The starting design was a helical minibinder of 71 residues, and it had no reliably predicted position on its target, a flavodoxin-like fold domain-containing protein from Bacillales. All structures and binding effects described here were computed, not measured.

Target sequence, possibly one domain of the protein: MKVLVIVAHPNLDASNVNRAWAEELLKHDNITVHELYKSYPNGQIDVEKEQALCESHDRIVWQFPFYWYSSPPLMKQWLDSVLTYGWAYGPGGGRLRGKELMLAVSTGSPQEKYQAGGFNHYSMSELLKPFQATSNLLGMTYLPAFVFHGAMGAEENAIQNGVKEYVSYLLK

Starting binder sequence: ESERVRRVREAFEGMSERELQALLDQVDKYGSAEEIEAAFDGDVPAVHAMGTPEDREELRRLLREAIAARQ

Here is the predicted structure of the unmutated complex.
């Protein structure tokens, strides 16, 4: 099984959680780690290259920090630019059909803030449903999201435990 | 106290002293919400509600108050 991890973090080198995830994934020969912000610092996405990259893998992971109840903007731009008529959907489309999709998301706030009655009102699964809707439209198999809550102030041992858990989820 | 301040205090509930200190360090290190977002592995939406320089000073005060309350 070949896994493509698309990392959308605007400053991955300064990240504690997303960087630790990406560094561990690079140790696995069947995982391709693709850093969007490094590849496209000016936002000029090479659509054909991205589509070919997706086609050559069995599982696609969208990895990003949770900003404004969503992804960083380049992840949204990737979705809008790459998932084209005649490739992703429509006549001649369906090129992602049957591939697996997993979200890998980190949040600043603790888990209890992401629930009914909490500060953010909704669970992460509720807030991530536009990605699930996208997956369903594309004919992909939507896998359970991996979420690391409370990245703000997380200690090193919690980050390292999260890395082990993430790799386990990603390769199952 | 304003509704904004009340909601910020609510956002700090359940956060440990260590988490609050990490947030305060990031607020002190970066001068804008955009810079804070770029450095974080996820936002804390209460920070976005306090985006002006005046708001940032008040945010620092509220954070220091919350940290002190846990000591």
């Amino acid at each position: 099984m070949k896994v493509l991890v698309i990392v959308a973090h605007p400053n991955l080198d300064a990240s504690n959680v997303n960087r630790a995830w990406a560094e561990e994934l690079l140790k696995h020969d069947n995982i391709t780690v693709h850093e969007l912000y490094k590849s496209y610092p000016n936002g000029q996405i090479d659509v054909e290259k991205e589509q070919a990259l997706c086609e050559s893998h069995d599982r696609i992971v969208w990895q990003f920090p949770f900003y404004w109840y969503s992804s960083p903007p380049l992840m949204k731009q990737w979705l809008d630019s790459v998932l084209t008529y005649g490739w992703a959907y429509g006549p001649g489309g369906g090129r992602l059909r049957g591939k697996e999709l997993m979200l890998a998301v980190s949040t600043g706030s603790p888990q209890e803030k992401y629930q009914a009655g909490g500060f953010n009102h909704y669970s992460m699964s509720e807030l991530l449903k536009p990605f699930q809707a996208t997956s369903n439209l594309l004919g992909m198999t939507y896998l359970p999201a991996f979420v690391f809550h409370g990245a703000m102030g997380a200690e090193e041992n919690a980050i390292q435990n999260g890395v082990k858990e993430y790799v386990s989820y990603l390769l199952k | 106290e304003s509704e904004r301040v009340r909601r910020v205090r609510e956002a700090f509930e359940g956060m440990s002293e260590r988490e609050l200190q990490a947030l305060l360090d990031q607020v002190d290190k970066y001068g804008s919400a955009e810079e804070i977002e770029a450095a974080f592995d996820g936002d804390v939406p209460a920070v976005h509600a306090m985006g002006t320089p005046e708001d940032r000073e008040e945010l620092r005060r509220l954070l220091r108050e919350a940290i002190a309350a846990r000591q």

Every change was made in the binder, and each mutant was compared with the working design, the best one up to that point.

## Mutant 1: P45->E

With P45->E in helix 4, computed binding went down. Glutamate brought a flexible, negatively charged side chain in place of a rigid ring, but neither version was placed firmly enough to show what that cost. The starting sequence remained the working design.

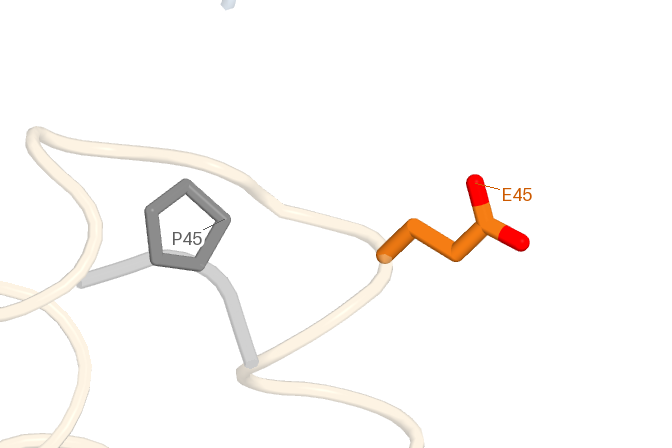
P45->E, with the old binder laid onto the new pose, the old side chain gray and the new one orange; target residues, blue in close-ups, are too distant to appear. In every panel, a dashed line is a polar contact in that particular model; the text goes by what most predictions agree on, which may be fewer bonds.

## Mutant 2: D41->S

The mutant carrying D41->S, in the loop between helices 3 and 4, was predicted to bind more weakly. Serine could still form hydrogen bonds but lacked aspartate's charge and reach. The binder's placement stayed uncertain, so no partner could be assigned.

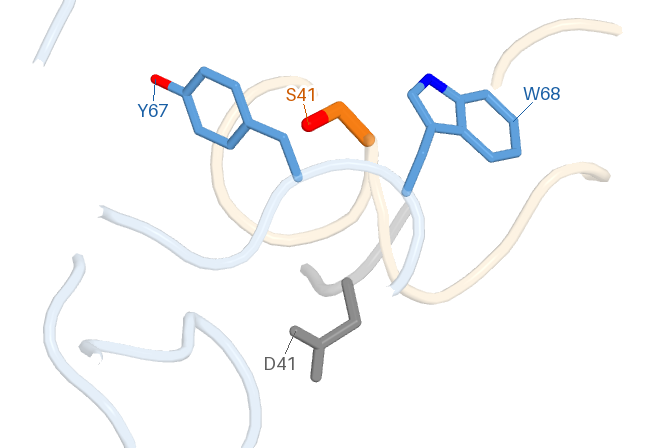
D41->S near target Y67 and W68, with the old binder laid onto the new pose.

## Mutant 3: D41->A

D41->A also lowered computed binding. Alanine left this loop position with no polar side chain. With no dependable pose to inspect, a role for the carboxylate was only an inference.

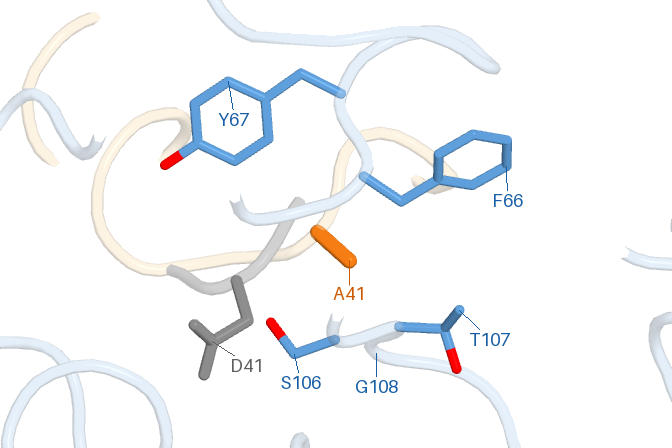
D41->A near target F66, Y67, S106, T107 and G108, with the old binder overlaid on the new pose.

## Mutant 4: D43->R

Computed binding fell with D43->R, further along the same loop. The change reversed the charge and lengthened the side chain. Either could have mattered, and the complex was too uncertain to tell them apart.

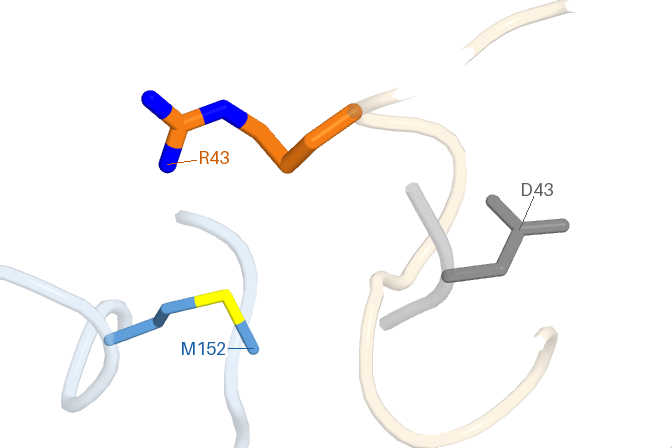
D43->R beside target M152, with the old binder overlaid on the new pose.

## Mutant 5: D41->N

Weaker binding was predicted for D41->N, again without a settled placement. Asparagine is close to aspartate in shape but neutral. Together with serine and alanine, it suggested that the negative charge itself was useful here.

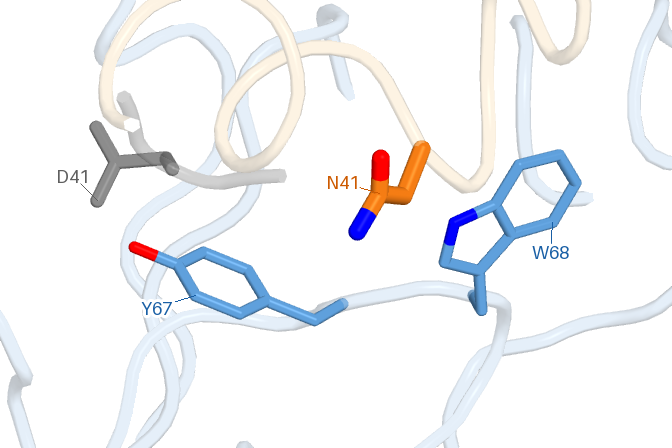
D41->N near target Y67 and W68, with the old binder laid onto the new pose.

## Mutant 6: E19->D + D41->N

Pairing E19->D in helix 2 with D41->N in the loop sent computed binding down, and no trustworthy contacts emerged. D41->N had been unfavorable alone, so the effect of shortening the acid at position 19 was unclear. The working design was still the starting sequence.

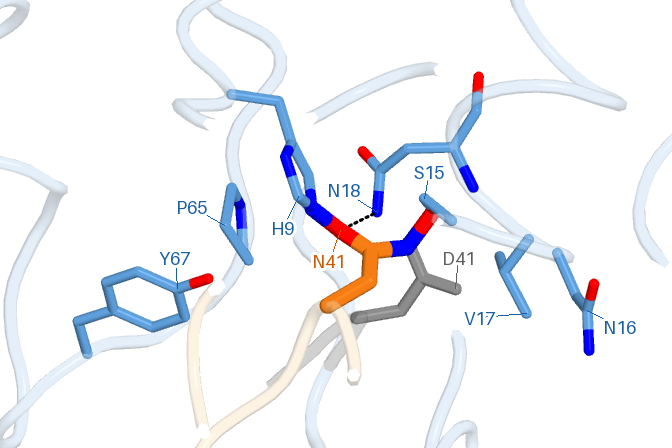
D41->N among target H9, S15, N16, V17, N18, P65 and Y67.

## Mutant 7: A11->E + M15->Y

With A11->E in helix 1 and M15->Y in the following loop, computed binding went up. The binder now took a well-defined position. Its E11 lay against target F119, while Y15 hydrogen-bonded to target S109 and rested on target K113 and M152.

Tyrosine plausibly suited this patch by offering a ring to the long side chains and a hydroxyl for polar contact. Neither change was tested alone, so the credit belonged to the pair, and both were carried forward.

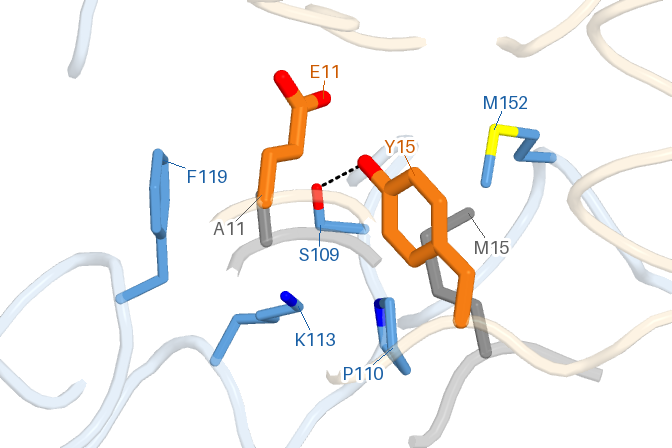
A11->E + M15->Y with target S109, P110, K113, F119 and M152.

## Mutant 8: P45->H

P45->H in helix 4 left computed binding about level. Proline had only grazed target F119, whereas histidine leaned on target W68. Exchanging one aromatic neighbor for another brought no evident advantage, and the working design kept P45.

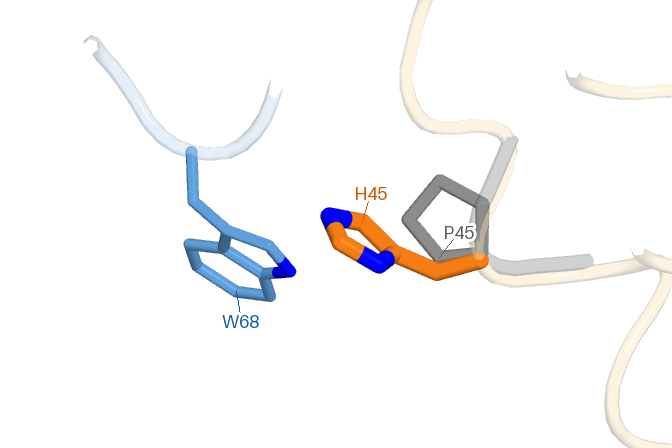
P45->H beside target W68, with the old binder overlaid on the new pose.

## Mutant 9: Y15->T

After Y15->T, the binder was predicted to bind more weakly. Tyrosine had linked this loop to target S109, K113 and M152; with threonine, the whole placement became uncertain again. Threonine also has a hydroxyl, so tyrosine's reach and broad ring were probably what was missing. Y15 stayed.

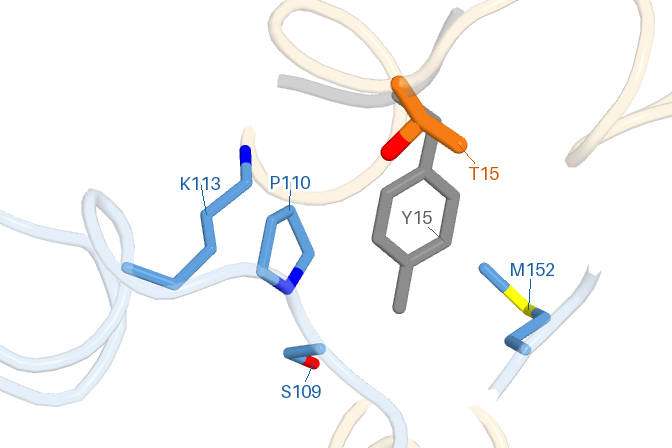
Y15->T with target S109, P110, K113 and M152.

## Mutant 10: A22->Y + A39->L

Computed binding dropped when A22->Y in helix 2 was combined with A39->L in helix 3. A22 had brushed target M152, and the backbone of A39 had hydrogen-bonded to target N16. The mutant no longer had a reliable pose. Extra bulk may have crowded the interface at either site or both, and the alanines were retained.

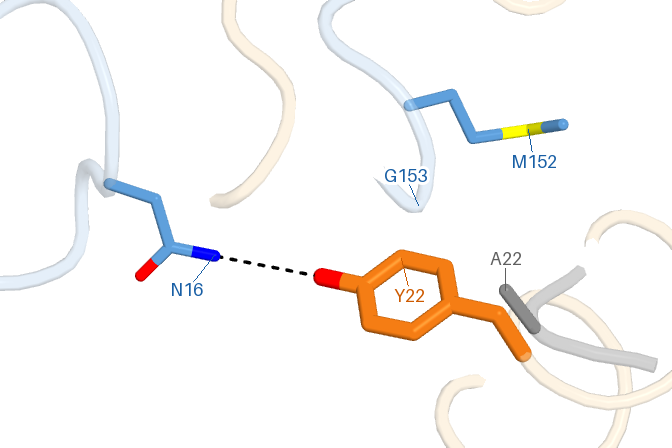
A22->Y with target N16, M152 and G153.

## Mutant 11: Q26->A

Q26->A in helix 2 raised computed binding and entered the working design. Neither residue made a lasting contact with the target, although elsewhere binder P45 settled against target F119. Alanine favors helices and may have steadied the binder, but contacts at position 26 did not explain the gain.

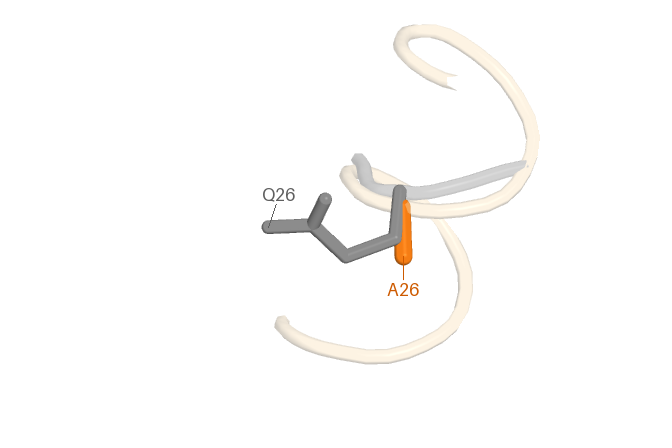
Q26->A, with no target residue near enough to be drawn.

## Mutant 12: R18->K

The mutant with R18->K in helix 2 was predicted to bind far more weakly. Arginine had hydrogen-bonded to the backbone of target G153 and lain along target E155. Lysine replaced those contacts with a salt bridge to E155. Positive charge alone apparently could not stand in for arginine's longer side chain and flat guanidinium group, and R18 was kept.

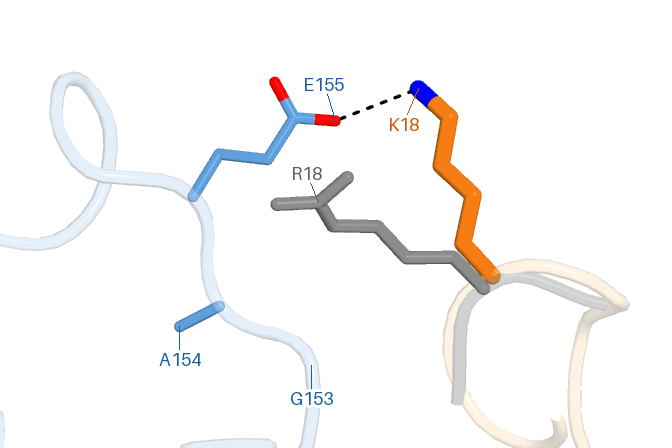
R18->K with target G153, A154 and E155.

## Mutant 13: F40->W

Computed binding went down sharply with F40->W in helix 3. Both rings pressed against target M152. The backbone of W40 gained hydrogen bonds to target H9 and Y67, but the backbone of binder A38 lost its bond to H9. The larger ring may have shifted the end of the helix into a poorer fit. The change was dropped.

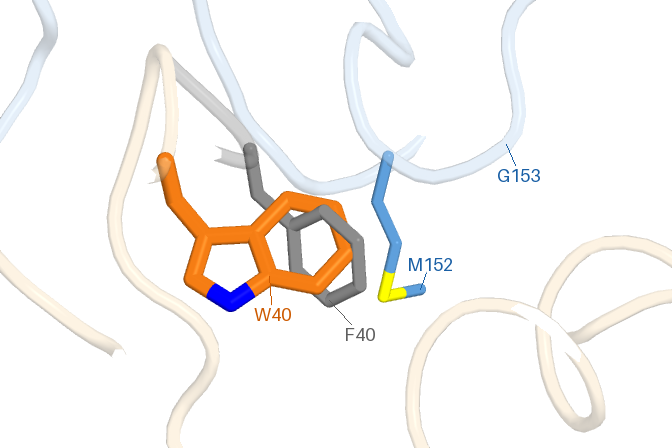
F40->W with target M152 and G153.

## Mutant 14: F40->L

Tighter binding was predicted for F40->L, which was carried forward. Leucine preserved the contact with target M152, and the backbone of binder A38 gained a hydrogen bond to target Y67. Set beside tryptophan and phenylalanine, the smaller hydrophobic side chain seemed to let helix 3 seat better while still covering the methionine.

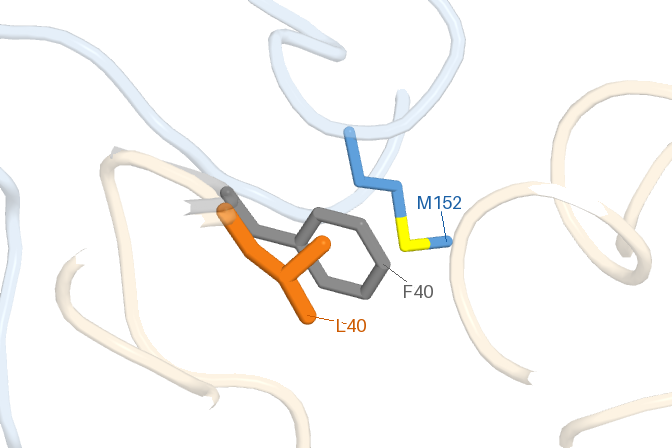
F40->L beside target M152.

## Mutant 15: Y30->I

Y30->I, in the loop between helices 2 and 3, caused a large fall in computed binding. Tyrosine had only skimmed target A14, and isoleucine found no regular partner, while binder L23 gained contact with target M152. These small differences did not account for the loss. Y30, which was retained, may have supported the binder's own fold.

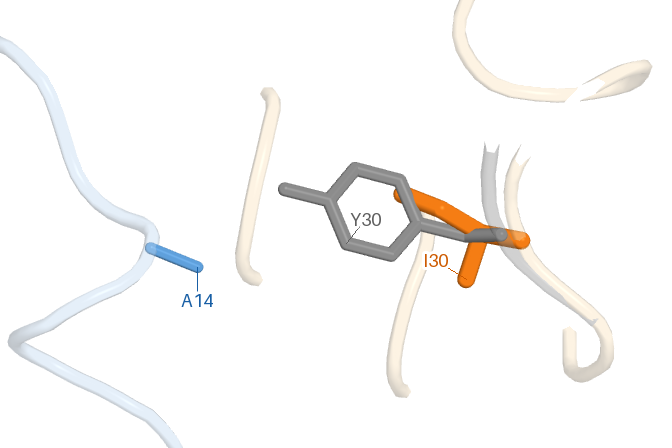
Y30->I near target A14.

## Mutant 16: P45->H

On a working design that now included A26 and L40, P45->H made computed binding go up, and it was kept. Proline's contact with target F119 gave way to histidine lying against target Y69, and binder Y15 added packing against target S109.

In mutant 8, the same histidine had met target W68 with no clear benefit. Its value therefore seemed to depend on how the rest of the binder presented it to this aromatic loop.

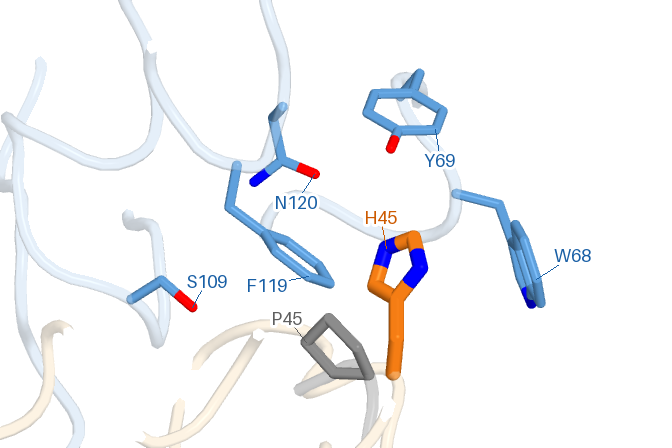
P45->H with target W68, Y69, S109, F119 and N120.

## Mutant 17: E11->V + R18->Q

With E11->V in helix 1 and R18->Q in helix 2, the binder was predicted to bind much more weakly, and neither change was kept. V11 still touched target F119, but the backbone hydrogen bond to target K113 moved from binder position 11 to E13. Q18 preserved arginine's contacts with target G153 and E155. Elsewhere, binder V44 gained contact with target M152, while binder E19 left target P110 and binder H45 left target Y69.

The interface appeared to have shifted, though neither change could be blamed alone. Keeping the bond to G153 was not enough to prevent the loss.

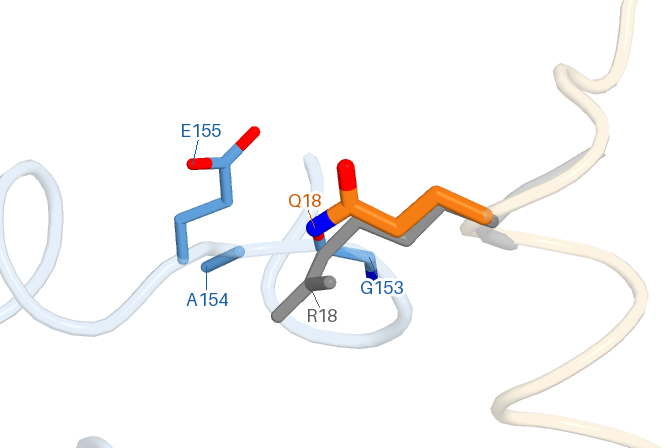
R18->Q with target G153, A154 and E155.

## The final design

Mutant 16 was the best overall, carrying A11->E + M15->Y + Q26->A + F40->L + P45->H. It was predicted to bind far more tightly than the starting design, with a confidently modelled interface.

Final binder sequence: ESERVRRVREEFEGYSERELQALLDAVDKYGSAEEIEAALDGDVHAVHAMGTPEDREELRRLLREAIAARQ

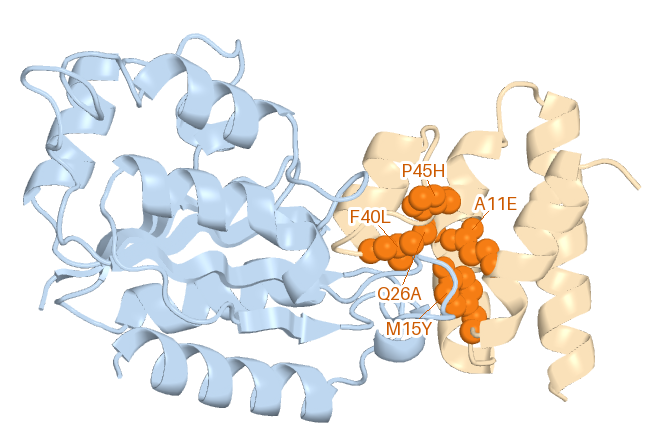
The whole final complex, with the target pale blue, the binder pale orange and side chains that differ from the start as orange spheres.

## What the predictions favored

The predictions favored an acidic binder loop. In the final model, D41 hydrogen-bonded to target H9, S15 and N18 and to the backbone of target N16 and V17, while its own backbone bonded to target S106. Such a polar pocket suits a carboxylate, which may explain why serine, alanine and asparagine fared worse in the starting design. Binder D43 bonded to the backbone of target F66 and W68 and lay against Y67.

Around target M152, the preferred arrangement was a close-fitting cover of binder Y15, E19, a small A22 and a moderately sized, hydrophobic L40. Tyrosine at 15 also reached target S109, and arginine at 18 spanned target G153 and E155. The target's aromatic residues offered further packing: F119 for binder E10 and E11, Y67 for E37, W68 for H48, and Y69 for H45, whose benefit depended on the surrounding sequence. Away from the interface, alanine was preferred to glutamine at binder position 26.

The predictions argued against removing the binder loop's negative charges, shrinking Y15, exchanging R18 for lysine, placing tryptophan at 40, or enlarging A22 and A39 together. They also disfavored E11->V + R18->Q, and isoleucine in place of Y30, even though that tyrosine hardly met the target.